Interviewer: The target is a MarR family DNA-binding transcriptional regulator from Hyphomicrobiales, with this sequence: MNRLDLLGFMPFRLNRLATEFSNALAADYARFGIDIPEWRVLATLGMHDAPRSANYVVRCTRTHKSRISRAVGQLAALGFVERLESGDDRREIMLQLTPRGREVYEELLPLLLAREQTLLSCLSPAQASALDDILLTLERSLDLVSHKNRAG

The starting minibinder is: GLRPMTEEDKRLLKFYLINIKFNANFLKEYFELVKKGEAIEGSYKQMEKLYFFLKFFHRRLREYEKNFGVKVPILKEVKELLKQYLEVMKAHNQ

Computed backbone of the complex, before any changes:
């Protein structure tokens, strides 16, 4: 009977790498009282100047709606996100960053990008280019939507 | 008026200076790939990330010049690199 070599099994490899990358970022998040789900909400809302629904955030991040709901609650309690009433629209509650939330987003983003560059510094520009193309190909095959595809 | 820098301000300044220099050099390396005809779509995506990154760090360091009177000479070079990126992308999208 053949055993699955977990170190060679791509989903396991990718999950291990994602875990290590997340661990490297943990201190940056913790300074603001947030974790990965809260960052996903902040980042999604921070990409736009206009309010977005919780369903939009769920779709963009591919994160379960219950996790997004809890993250929105935490961000609201921290004063980073606000819920907007729509008097004429019976659609979902709309979300946007507060001024403080936008400050937090703008402080975190460069730290996280710098951390990412450090984590990937072992790659040449040619290797990083190829990796990006491979990831895009896989994302398209799996029908994963980037934040840009749902901007408006 | 100018404010004195806290120890946190000094650490962040050092962080910003190191990272803007590092990523400016990466962007130049991608420009070399374009020049050699070796850039692929992933290369342009990486350059887009670097453009966003450098714009943000450029803005932060300009705030340090304004608020603390710090001189940051690399900002001139970075501004030119950002212009070069736009020209590269115009040519790519033709």
């Amino acid at each position: 009977m053949n055993r699955l070599d977990l170190l060679g099994f791509m989903p396991f490899r990718l999950n291990r790498l994602a875990t290590e990358f997340s661990n490297a970022l943990a201190a940056d998040y913790a300074r603001f009282g947030i974790d990965i789900p809260e960052w996903r909400v902040l980042a999604t809302l921070g990409m736009h100047d206009a309010p977005r629904s919780a369903n939009y955030v769920v779709r963009c991040t591919r994160t379960h709606k219950s996790r997004i709901s809890r993250a929105v609650g935490q961000l609201a309690a921290l004063g980073f996100v606000e819920r907007l009433e729509s008097g004429d629209d019976r659609r979902e509650i709309m979300l946007q960053l507060t001024p403080r939330g936008r400050e937090v987003y703008e402080e975190l983003l460069p730290l996280l990008l710098a951390r990412e560059q450090t984590l990937l510094s072992c790659l040449s520009p040619a290797q990083a280019s190829a990796l990006d193309d491979i990831l895009l190909t896989l994302e398209r095959s799996l029908d994963l939507v980037s934040h840009k595809n749902r901007a408006g | 008026g100018l404010r004195p820098m806290t120890e946190e301000d000094k650490r962040l300044l050092k962080f910003y200076l190191i990272n803007i220099k590092f990523n400016a050099n990466f962007l130049k390396e991608y420009f070399e790939l374009v020049k050699k005809g070796e850039a692929i779509e992933g290369s342009y995506k990486q350059m887009e990330k670097l453009y966003f990154f450098l714009k943000f760090f450029h803005r932060r360091l300009r705030e340090y010049e304004k608020n603390f009177g710090v001189k940051v000479p690399i900002l001139k070079e970075v501004k030119e690199l950002l212009k070069q990126y736009l020209e590269v992308m115009k040519a790519h999208n033709q």

All structures and binding effects here are computed, and only experiments could confirm them.

What does the binder substitution F15L do?

Designer: Phe15, in the binder's first helix, rests against the target's Leu111 and Ala114. With leucine, predicted binding is much weaker, and no reliable bound arrangement emerges. Leucine is also hydrophobic, so this patch may need the ring's reach and broad face.

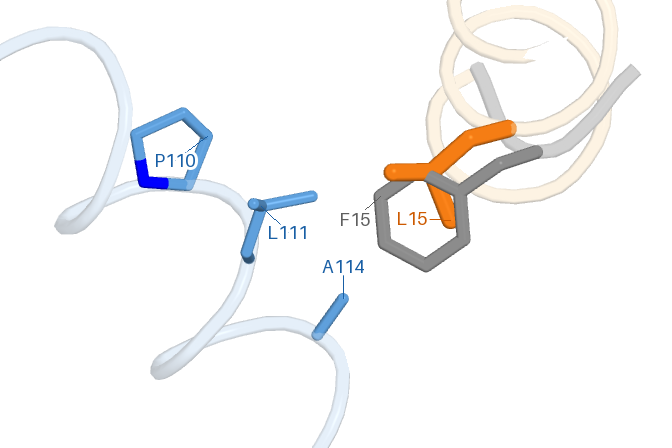
F15L is shown with the old side chain gray, the new one orange, and target residues Pro110, Leu111 and Ala114 blue. In every panel, a dashed line is a polar contact in that particular model; the text follows the consensus of the predictions, so the two can differ.

Interviewer: What about Y30W, further along that helix?

Designer: Tyr30 lies against the target's Pro125. Tryptophan is computed to be highly unfavorable, leaving the binder's placement uncertain. Aromatic rings often stack well on proline, but the double ring may be too bulky here.

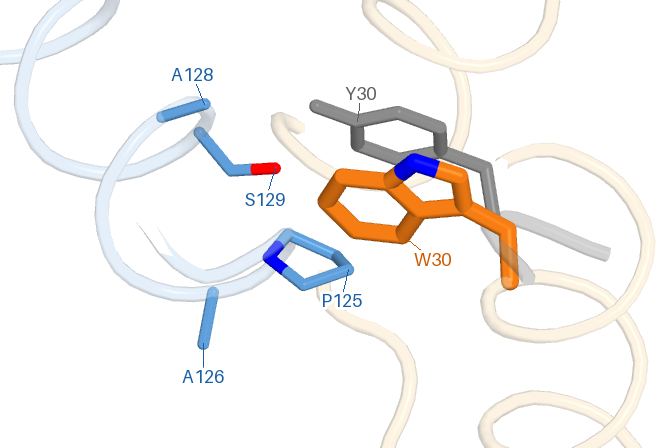
Y30W is shown with target residues Pro125, Ala126, Ala128 and Ser129.

Interviewer: And E48F, in the binder's second helix?

Designer: Glu48 has no consistent contact with the target. Predicted binding is weaker with phenylalanine, and there is no dependable complex whose contacts could explain why. Losing a soluble, helix-friendly residue might affect the binder itself.

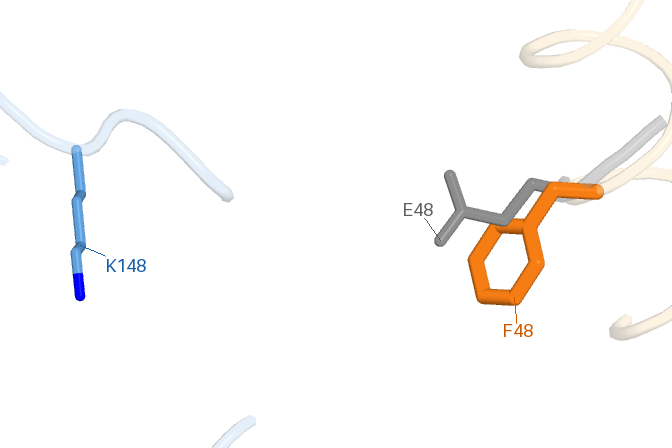
E48F is shown with target residue Lys148.

Interviewer: How does F53D fare?

Designer: Phe53, also in the second helix, touches the target's Leu113 and Ala114. Aspartate makes predicted binding far weaker, and the binder cannot be placed with confidence. Burying a charge against these nonpolar residues is probably costly.

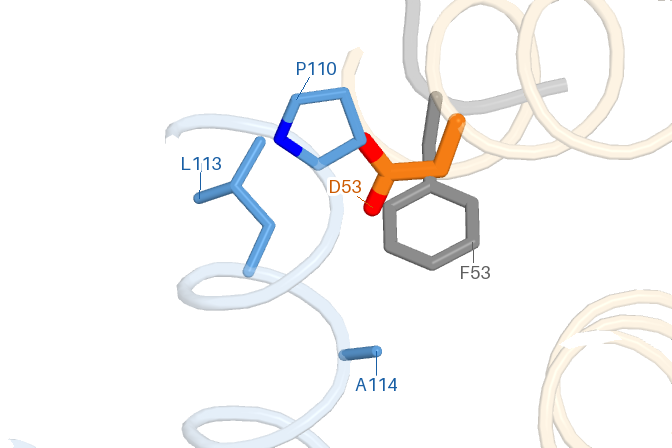
F53D is shown with target residues Pro110, Leu113 and Ala114.

Interviewer: What about F53I at the same position?

Designer: The comparison is still with the starting design, where Phe53 meets the target's Leu113 and Ala114. Predicted binding is much stronger. Isoleucine keeps both partners while the surrounding interface shifts. The binder's Phe22 and Phe26 reach the target's Thr118 and Ser121, respectively, and its Gln46 leaves target Ala128 to hydrogen-bond with Gln117. Binder Phe15 loses target Ala114, and binder Phe57 loses target Pro110.

A compact side chain that remains hydrophobic may let the helices settle more snugly. This design becomes the template, the one that further substitutions are made on and compared with.

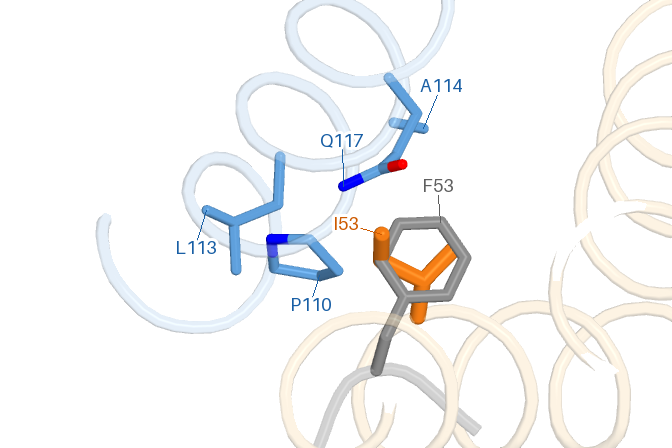
F53I is shown with target residues Pro110, Leu113, Ala114 and Gln117.

Interviewer: What does K45R do on that template?

Designer: Lys45, in the second helix, leans on the target's Asp132. Arginine is computed to be favorable. It keeps that contact and forms salt bridges with both Asp132 and Asp133, probably because its broad guanidinium group can span neighboring carboxylates. The binder's Gln46 also gains a hydrogen bond to Asp132, while its Ser43 loses a backbone hydrogen bond to target Ser129. The template now carries K45R/F53I.

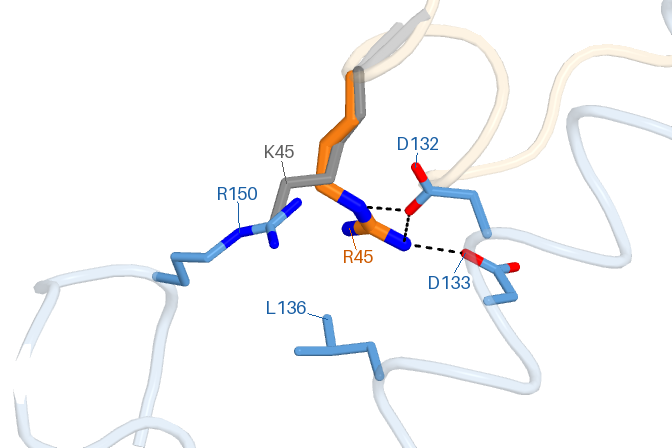
K45R is shown with target residues Asp132, Asp133, Leu136 and Arg150.

Interviewer: What happens with the charge reversal E41K?

Designer: Glu41, at the start of the second helix, only grazes the target's Asp133. Predicted binding is essentially unchanged. Lysine is just as peripheral, although the backbone bond from binder Ser43 to target Ser129 returns. The position seems too exposed for its charge to matter much, and the template keeps glutamate.

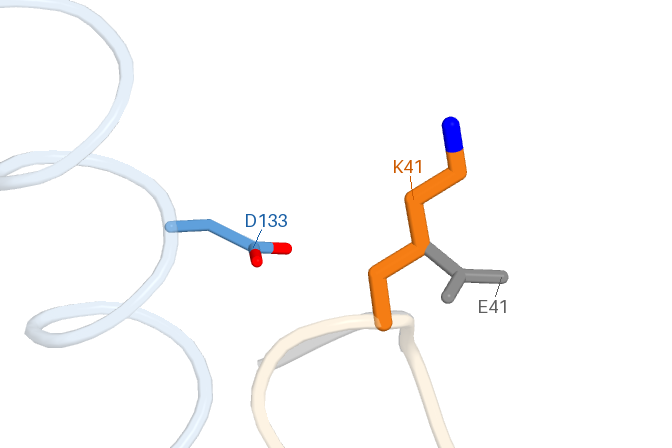
E41K is shown with target residue Asp133.

Interviewer: How does Y30H compare with the template?

Designer: It replaces the tyrosine lying on the target's Pro125, and the computed effect is neutral. Histidine still covers the proline, and binder Lys49 picks up a contact with target Leu113. Taken with the tryptophan design, this suggests that a single ring is enough and fits better than a double one. Tyr30 stays.

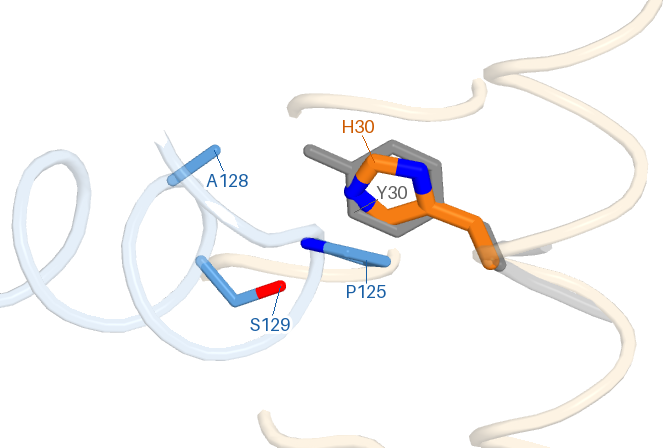
Y30H is shown with target residues Pro125, Ala128 and Ser129.

Interviewer: And K49R?

Designer: Lys49, in the second helix, forms a salt bridge with the target's Glu116. Predicted binding stays about level. Arginine makes the same bridge and finds no additional partner, so either positive group appears to serve. The template retains lysine.

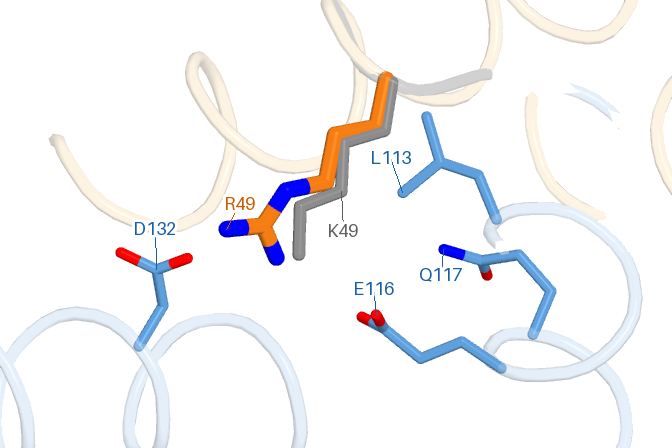
K49R is shown with target residues Leu113, Glu116, Gln117 and Asp132.

Interviewer: What does adding a side chain with G42T do?

Designer: Gly42, early in the second helix, hydrogen-bonds through its backbone to the target's Asp133. Threonine makes little difference to predicted binding. In place of that bond, it makes one to the backbone of target Ser129, and it nestles against Ser129, Asp132 and Asp133.

Binder Leu33 gains target Ala126, but binder Ile40 loses Asp133. The binder's Arg45 reaches target Leu136 while giving up its packing against Asp132 and its bridge to Asp133. The gains and losses plausibly cancel, and glycine stays.

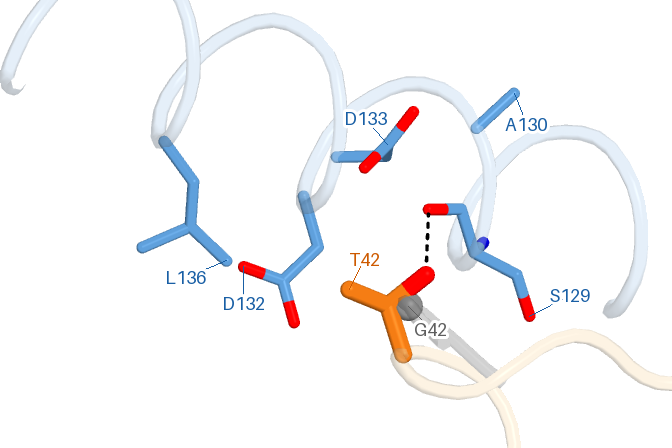
G42T is shown with target residues Ser129, Ala130, Asp132, Asp133 and Leu136.

Interviewer: What about F52W?

Designer: Phe52, in the second helix, covers the target's Leu109, Pro110 and Leu113. Tryptophan is computed to be neither favorable nor unfavorable. It merely brushes Pro110, so the contacts do not explain why the lost packing costs nothing. It is not carried forward.

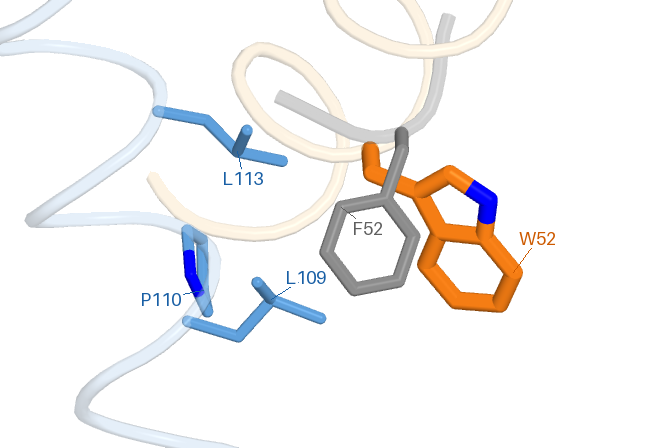
F52W is shown with target residues Leu109, Pro110 and Leu113.

Interviewer: And F52Y?

Designer: This adds a hydroxyl to the ring on that same nonpolar patch, and predicted binding is about the same. Tyrosine also keeps only a glancing contact with target Pro110. Perhaps phenylalanine's packing contributes little to begin with. The template is unchanged.

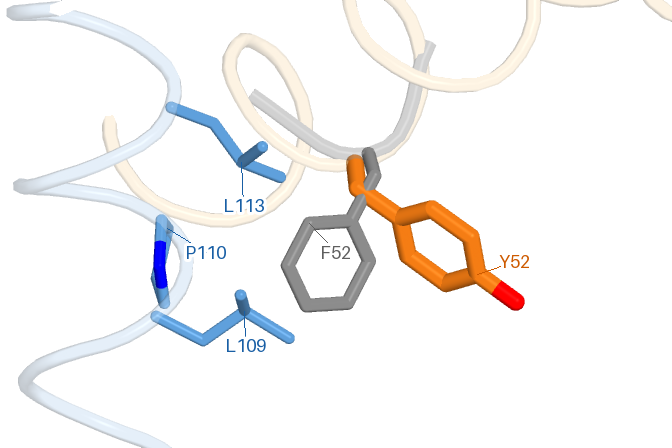
F52Y is shown with target residues Leu109, Pro110 and Leu113.

Interviewer: How does E41D fare?

Designer: Glu41 sits at the edge of the interface, hardly meeting the target's Asp133. Shortening it leaves predicted binding much as it is. Aspartate stays marginal, and the backbone bond from binder Ser43 to target Ser129 reappears, as it does with lysine. The position looks tolerant, and Glu41 remains.

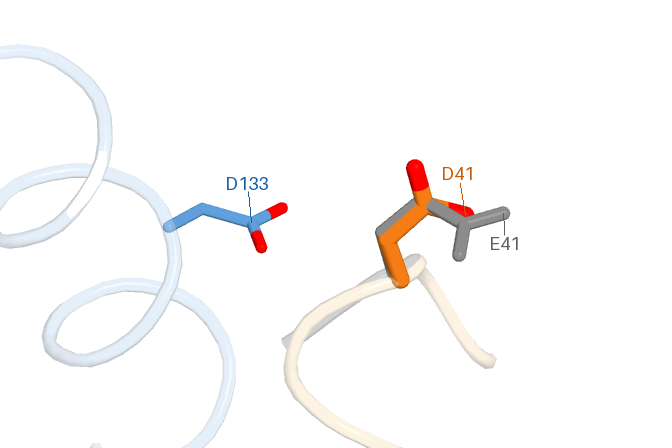
E41D is shown with target residue Asp133.

Interviewer: What does S43T do?

Designer: Ser43, near the start of the second helix, hydrogen-bonds to the target's Ser129. No appreciable change in binding is predicted. Threonine preserves the bond, presumably because it also offers a hydroxyl close to the backbone. The template keeps serine.

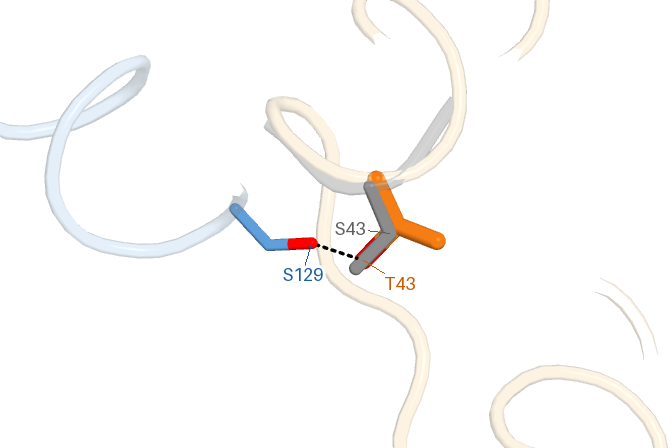
S43T is shown with target residue Ser129.

Interviewer: What about F52I?

Designer: The template still has Phe52 against the target's Leu109, Pro110 and Leu113. With isoleucine, predicted binding is stronger. Unlike tryptophan and tyrosine, it holds on to the whole patch, and binder Lys49 gains a contact with Leu113. A compact, branched side chain probably fits this surface better than any of the rings. F52I joins the template.

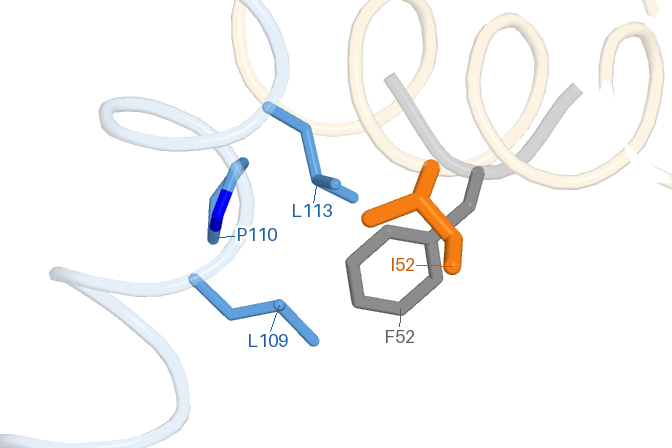
F52I is shown with target residues Leu109, Pro110 and Leu113.

Interviewer: And S43M?

Designer: In this template, Ser43 bonds to the target's Ser129 through both its side chain and its backbone. Methionine is computed to be unfavorable. It keeps the backbone bond and reaches target Pro125 and Ala126, but the hydroxyl bond is gone. Binder Ile40 and Gly42 also lose their hold on target Asp133, and binder Gln46 loses its bond to target Asp132. The longer side chain may push this polar cluster apart, and serine stays.

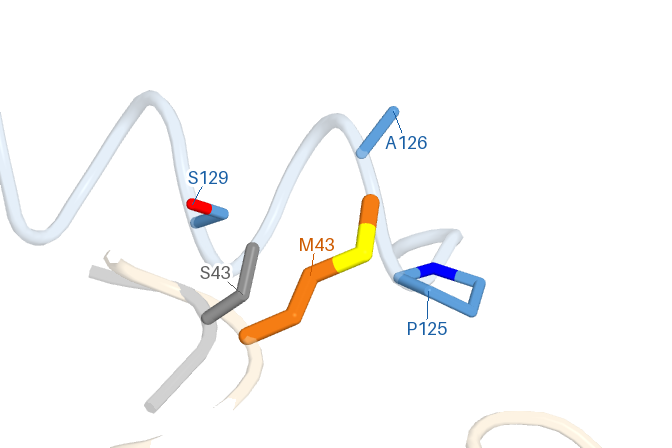
S43M is shown with target residues Pro125, Ala126 and Ser129.

Interviewer: Which design ranks highest overall?

Designer: It is K45R/F52I/F53I, with a confidently modelled interface and much stronger predicted binding than the starting design: GLRPMTEEDKRLLKFYLINIKFNANFLKEYFELVKKGEAIEGSYRQMEKLYIILKFFHRRLREYEKNFGVKVPILKEVKELLKQYLEVMKAHNQ

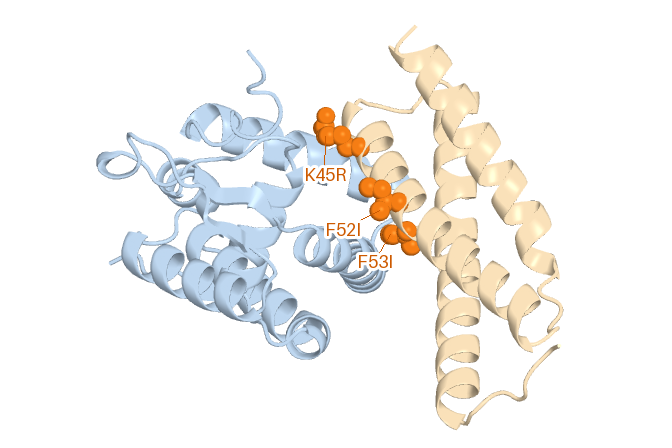
The whole complex is shown with the target pale blue, the binder pale orange and the K45R/F52I/F53I side chains as orange spheres.

Interviewer: What does this target want from a binder?

Designer: The predictions favor compact, branched hydrophobic side chains at binder positions 52 and 53, facing the target's Leu109, Pro110, Leu113 and Ala114. Isoleucine at 53 gives the largest computed gain. On the first helix, they favor phenylalanine at 15 against target Leu111 and a single ring at 30 against target Pro125. Between them, binder Phe22 and Phe26 lie against target Ser121, though neither is varied here.

The polar part of the site favors arginine at binder position 45 for the target's Asp132 and Asp133, and a small hydroxyl side chain at 43 for its Ser129. Either lysine or arginine at 49 pairs with its Glu116.

The predictions argue against aspartate at binder position 53, leucine at 15, tryptophan at 30, phenylalanine at 48 and methionine at 43. Around positions 42 and 43, extra packing brings no predicted benefit when it displaces existing hydrogen bonds or salt bridges.